The target is a KTSC domain-containing protein from a Bacillota bacterium.

Target sequence: MNVMYSVEDFFVRIRQDAGKLKVTVWNSVGDKVVSDYVSAASLDKVWNNISKASSEAVVESIKERMK

Starting minibinder: LSKEEKKQKEAIKKMQKLLKKAKKYVDEGKKKKGEKTINELLKYMRKNSKTIDNIPDSPETDEIYFLLPAITYALHGGKEFELQLSNN

All structures and outcomes here are computed, so experiments might show different effects on binding.

## Design 1: Glu80→Met

What happens when the binder's loop residue Glu80 becomes methionine?

Predicted binding is weaker, and the starting design remains the incumbent. Glutamate only grazes the target's Ser6, Val7 and Glu8, while methionine grazes Ser6 and Val7. A hydrophobic side chain with so little to rest against is probably less suitable than a polar one.

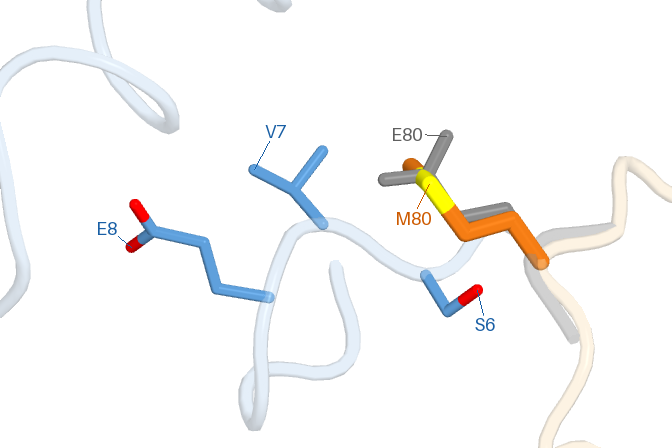
Glu80→Met, with the old side chain gray, the new one orange, and target Ser6, Val7 and Glu8 blue. The close-ups each come from a single predicted structure, whose polar contacts are dashed; some don't hold up in repeat predictions, and the text doesn't count them.

## Design 2: Gln84→Thr

How does Gln84→Thr fare in the binder's strand?

It scores above the starting design and becomes the incumbent. Glutamine rests against target Val3, whereas threonine only brushes Asn2 and Val3. Elsewhere, however, binder Tyr65 gains a hydrogen bond to target Asn2, and binder Ser86 pairs with that residue backbone to backbone. Threonine is β-branched and favors extended conformations, so it may help align the strand with the target.

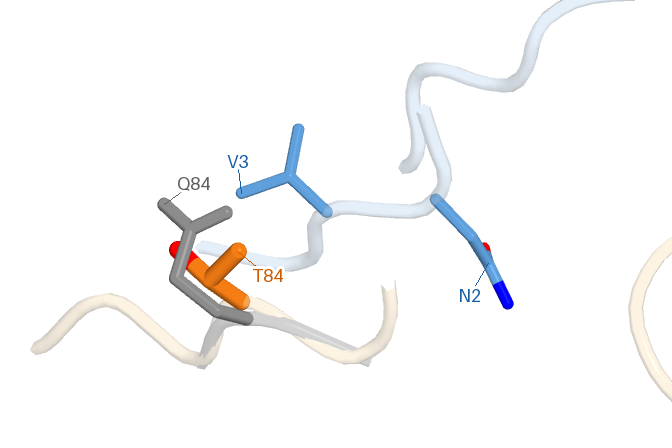
Gln84→Thr beside target Asn2 and Val3.

## Design 3: Ala70→Ser

Does adding a hydroxyl through Ala70→Ser matter in the binder's third helix?

Predicted affinity is about the same, so alanine stays. Its packing against target Phe11 dwindles to a faint touch with serine, suggesting that this contact contributes little.

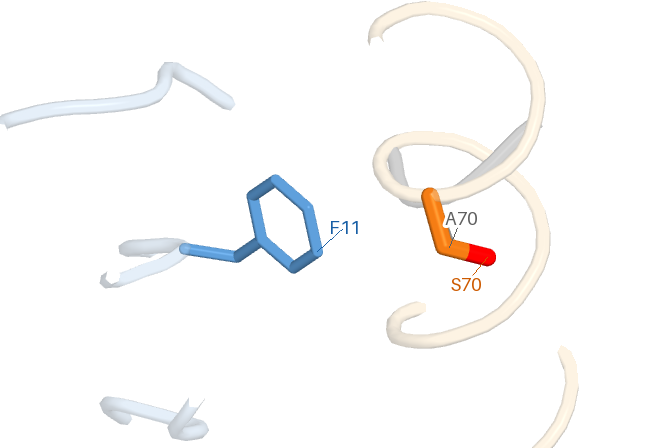
Ala70→Ser beside target Phe11.

## Design 4: His76→Asn

What follows from His76→Asn, farther along the same helix?

This design is a better predicted binder and takes over as the incumbent. Neither histidine nor asparagine keeps a consistent contact with the target, so the contacts leave the gain unexplained.

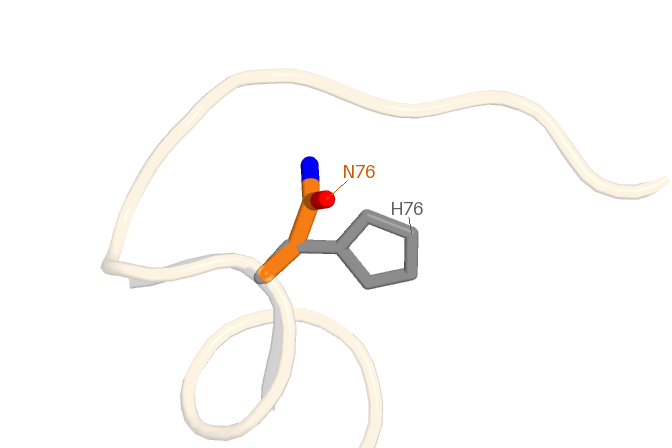
His76→Asn, with no target residue near enough to draw.

## Design 5: Pro69→Ala

How does the binder respond to Pro69→Ala, also in the third helix?

Predicted affinity increases greatly, and the change is kept. Both residues sit against target Met4 and Phe11. Around them, binder Phe81 gains packing with target Met4, as does binder Thr84 with target Val3. The binder's Asp62, Ala70 and Glu82 lose packing with the target's Lys32, Phe11 and Val3, respectively.

Proline lacks the amide hydrogen used in helical hydrogen bonding, and its ring constrains the backbone. Alanine plausibly relaxes the helix while staying small enough for its neighbors to settle onto the target.

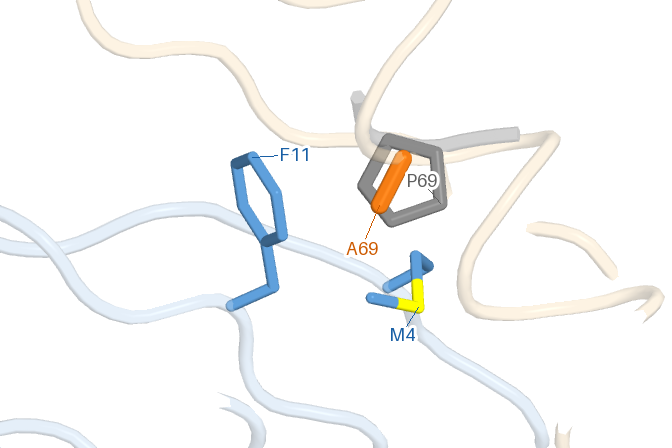
Pro69→Ala beside target Met4 and Phe11.

## Design 6: Phe81→Ser

What is the effect of Phe81→Ser in the loop before the binder's strand?

The design is inferior by the score, and phenylalanine stays. Its ring lies against target Met4, Tyr5, Ser6 and Phe11. Serine preserves the backbone hydrogen bonds to Ser6 but gives up that packing, and binder Ala69 also loses its packing with Met4. New contacts from binder Ala70 and Glu80 apparently cannot replace the buried ring.

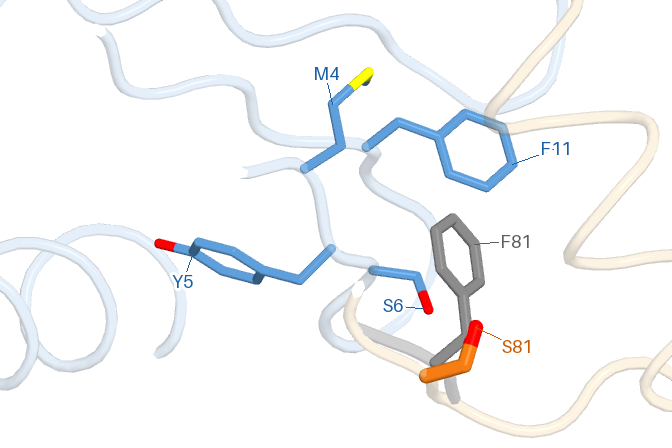
Phe81→Ser among target Met4, Tyr5, Ser6 and Phe11.

## Design 7: Phe81→His

What about a different ring at this position, with Phe81→His?

Predicted binding is weaker than the incumbent's, so the change is dropped. Histidine keeps the backbone bonds and adds a hydrogen bond to target Ser6, yet fails to reproduce phenylalanine's packing. Binder Ala69 and Thr84 also loosen from target Met4 and Val3. Together with the serine result, this suggests that the site rewards a large nonpolar surface more than extra hydrogen bonding.

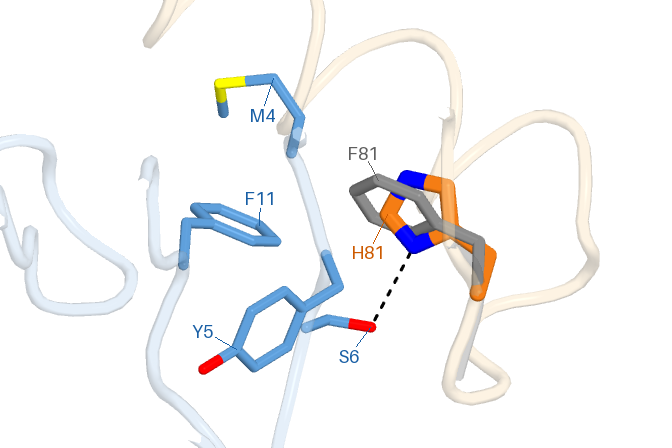
Phe81→His among target Met4, Tyr5, Ser6 and Phe11.

## Design 8: Ala70→Asn

How does the binder fare with the larger, polar side chain of Ala70→Asn?

It scores about level with the incumbent, which stands. Alanine now only skims target Phe11, while asparagine packs against it. Neither loosening this contact earlier nor restoring it here makes much predicted difference.

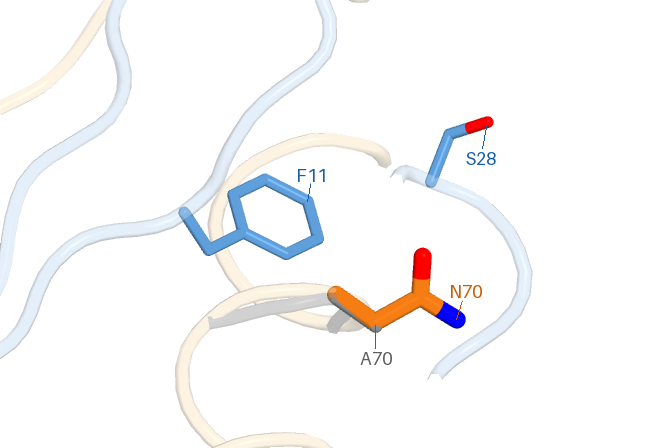
Ala70→Asn near target Phe11 and Ser28.

## Design 9: Thr84→Phe

What does an aromatic ring do in the binder's strand, with Thr84→Phe?

Predicted binding is essentially unchanged, and threonine is retained. Either residue leans on target Val3, and binder Glu82 regains contact with that valine. Phenylalanine also suits strands, so backbone preference may count for more here than size.

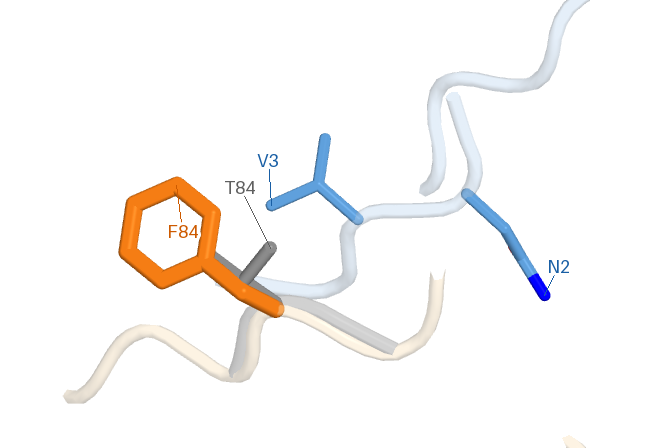
Thr84→Phe beside target Asn2 and Val3.

## Design 10: Asp57→Gly

What happens when Asp57→Gly removes a charge from a binder loop?

Predicted affinity holds roughly steady, and the incumbent stays. Aspartate forms salt bridges with target Arg13, Arg15 and Lys22, whereas glycine scarcely reaches Arg15. Salt bridges can offer little net benefit because their charges must shed water to pair, which may be the case here.

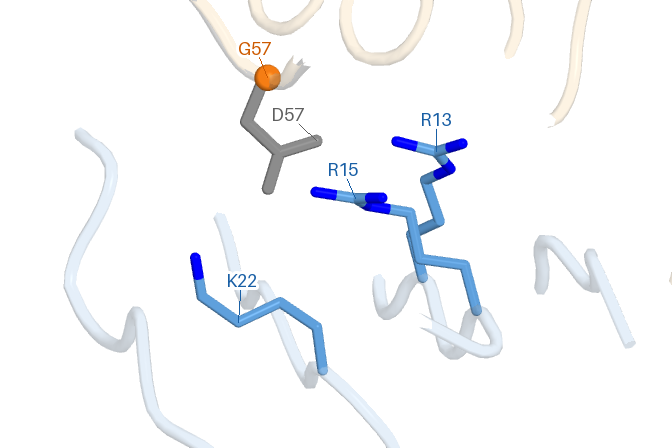
Asp57→Gly near target Arg13, Arg15 and Lys22.

## Design 11: Asp62→Tyr

How does Asp62→Tyr play out in the binder's third helix?

The result is a comparable predicted binder and is not carried forward. Aspartate contacts target Trp26 and forms a salt bridge with Lys32. Tyrosine instead lies across target Thr24, Trp26 and Lys32, so broader packing may offset the lost charge pair.

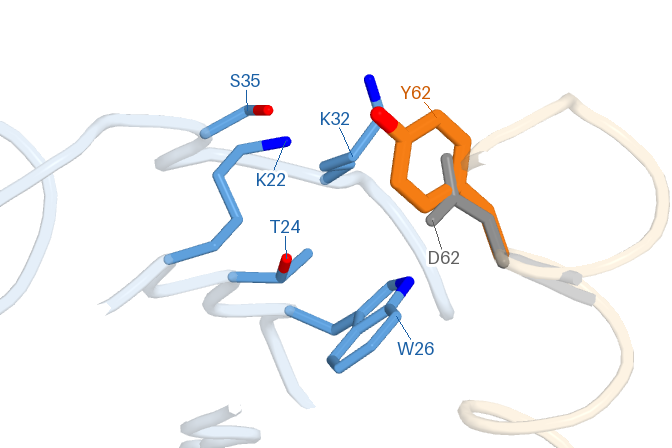
Asp62→Tyr with target Lys22, Thr24, Trp26, Lys32 and Ser35.

## Design 12: Glu80→Asp

Does shortening the binder's acidic side chain through Glu80→Asp make a difference?

The design scores about the same, so glutamate remains. In the incumbent it hydrogen-bonds to the backbone of target Glu8. Aspartate instead bonds to and rests against target Ser6, seemingly an even trade.

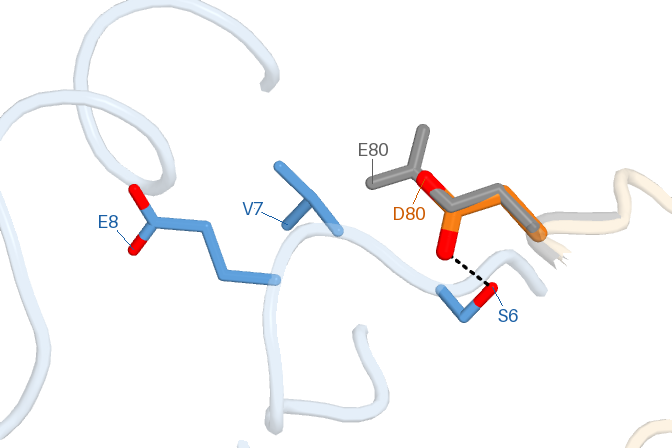
Glu80→Asp near target Ser6, Val7 and Glu8.

## Design 13: Ala69→Val

What comes of adding hydrophobic bulk to the binder with Ala69→Val?

Predicted affinity decreases, and alanine is kept. Valine still meets target Met4 and Phe11, but binder Phe81 loses its packing with both. Binder Phe66 also parts from target Val29, and binder Asp57 approaches the like-charged target Asp17. Despite some new contacts along the binder's strand, valine probably crowds Phe81, and its branching is less suited to a helix.

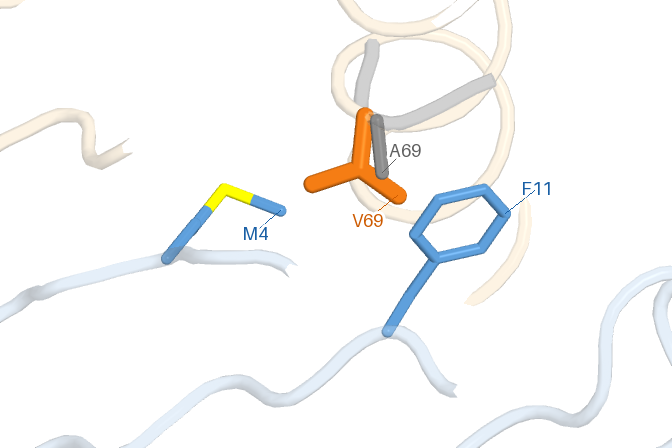
Ala69→Val beside target Met4 and Phe11.

## Design 14: Glu80→Ser

How does a small, neutral residue perform in the binder's loop, with Glu80→Ser?

Predicted binding hardly moves, leaving the incumbent in place. The hydrogen bond to target Glu8's backbone disappears, and serine only brushes target Ser6. Neither that bond nor the charge seems essential, so methionine's earlier result may reflect its hydrophobicity.

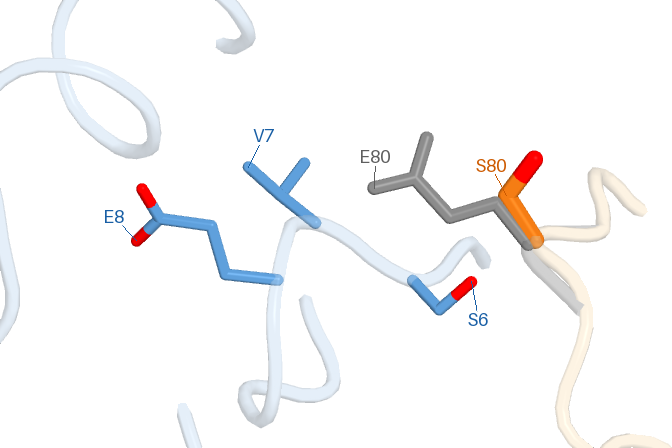
Glu80→Ser near target Ser6, Val7 and Glu8.

## Design 15: Ala69→Tyr

What happens when Ala69→Tyr adds a ring and a hydroxyl to the binder's helix?

This is a poorer predicted binder, so alanine stays. Tyrosine reaches beyond target Met4 and Phe11 to Tyr5 and Ser6, hydrogen-bonding to the serine. Meanwhile, the binder's Tyr65, Phe66 and Phe81 lose packing with the target's Trp26, Val29 and Met4, respectively. As with valine, a larger residue appears to fit at its neighbors' expense.

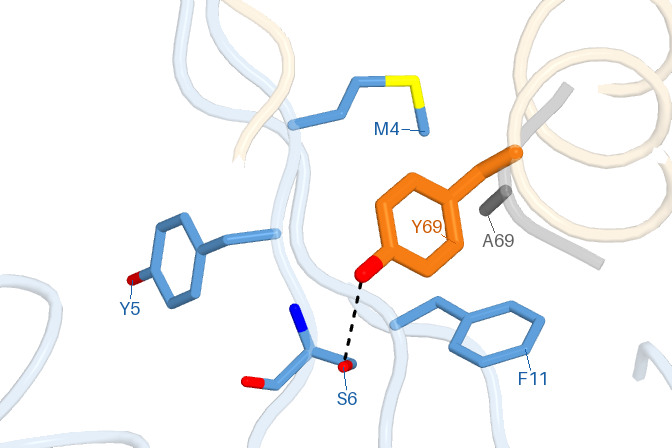
Ala69→Tyr among target Met4, Tyr5, Ser6 and Phe11.

## Design 16: Leu83→Ile

Does moving a side-chain branch through Leu83→Ile matter in the binder's strand?

The design is about equal by the score, and leucine remains. Both residues hydrogen-bond to target Met4 backbone to backbone, an interaction that probably tolerates either side chain. Binder Phe66 loses its packing with target Val29 at no evident cost.

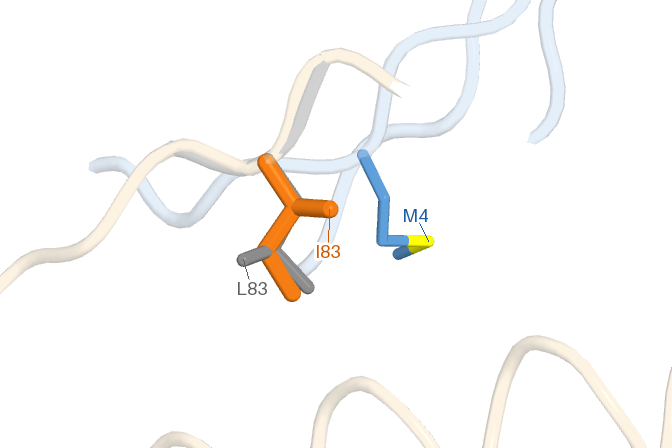
Leu83→Ile beside target Met4.

## What the predictions favor

The best design carries Gln84→Thr, His76→Asn and Pro69→Ala. It scores far above the start, and its interface is predicted with confidence.

Final sequence: LSKEEKKQKEAIKKMQKLLKKAKKYVDEGKKKKGEKTINELLKYMRKNSKTIDNIPDSPETDEIYFLLAAITYALNGGKEFELTLSNN

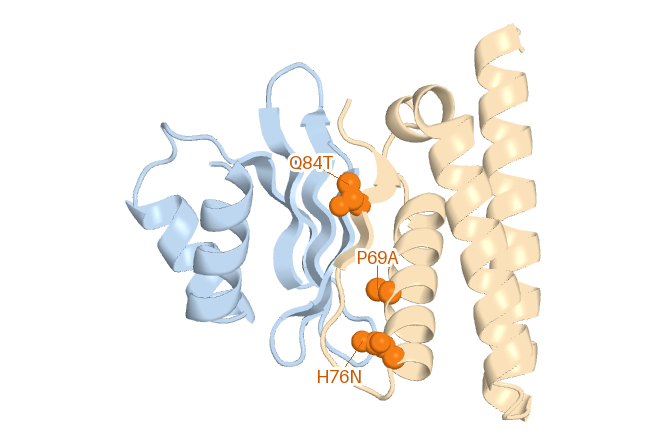
The final complex, with the target pale blue, the binder pale orange, and the changed side chains Ala69, Asn76 and Thr84 as orange spheres.

The predictions favor a binder that covers the target's Met4 and Phe11 with a large nonpolar ring at position 81 and a small, helix-friendly alanine at 69. Binder Tyr65, Phe66 and Tyr73 extend this packing across a surface that includes target Trp26, though these positions are never varied.

Alongside this patch, the backbones of binder residues 81, 83, 85 and 86 pair with target Ser6, Met4 and Asn2. Strand-friendly side chains suit this stretch: threonine or phenylalanine at 84, and leucine or isoleucine at 83. Binder position 80 accepts several polar residues, and asparagine is preferred to histidine at 76 for unclear reasons. The salt bridges from 57 and 62 appear individually dispensable, and 70 tolerates serine or asparagine.

For predicted binding, the choices to avoid are proline or bulky residues at 69, smaller polar replacements for Phe81, and methionine at 80.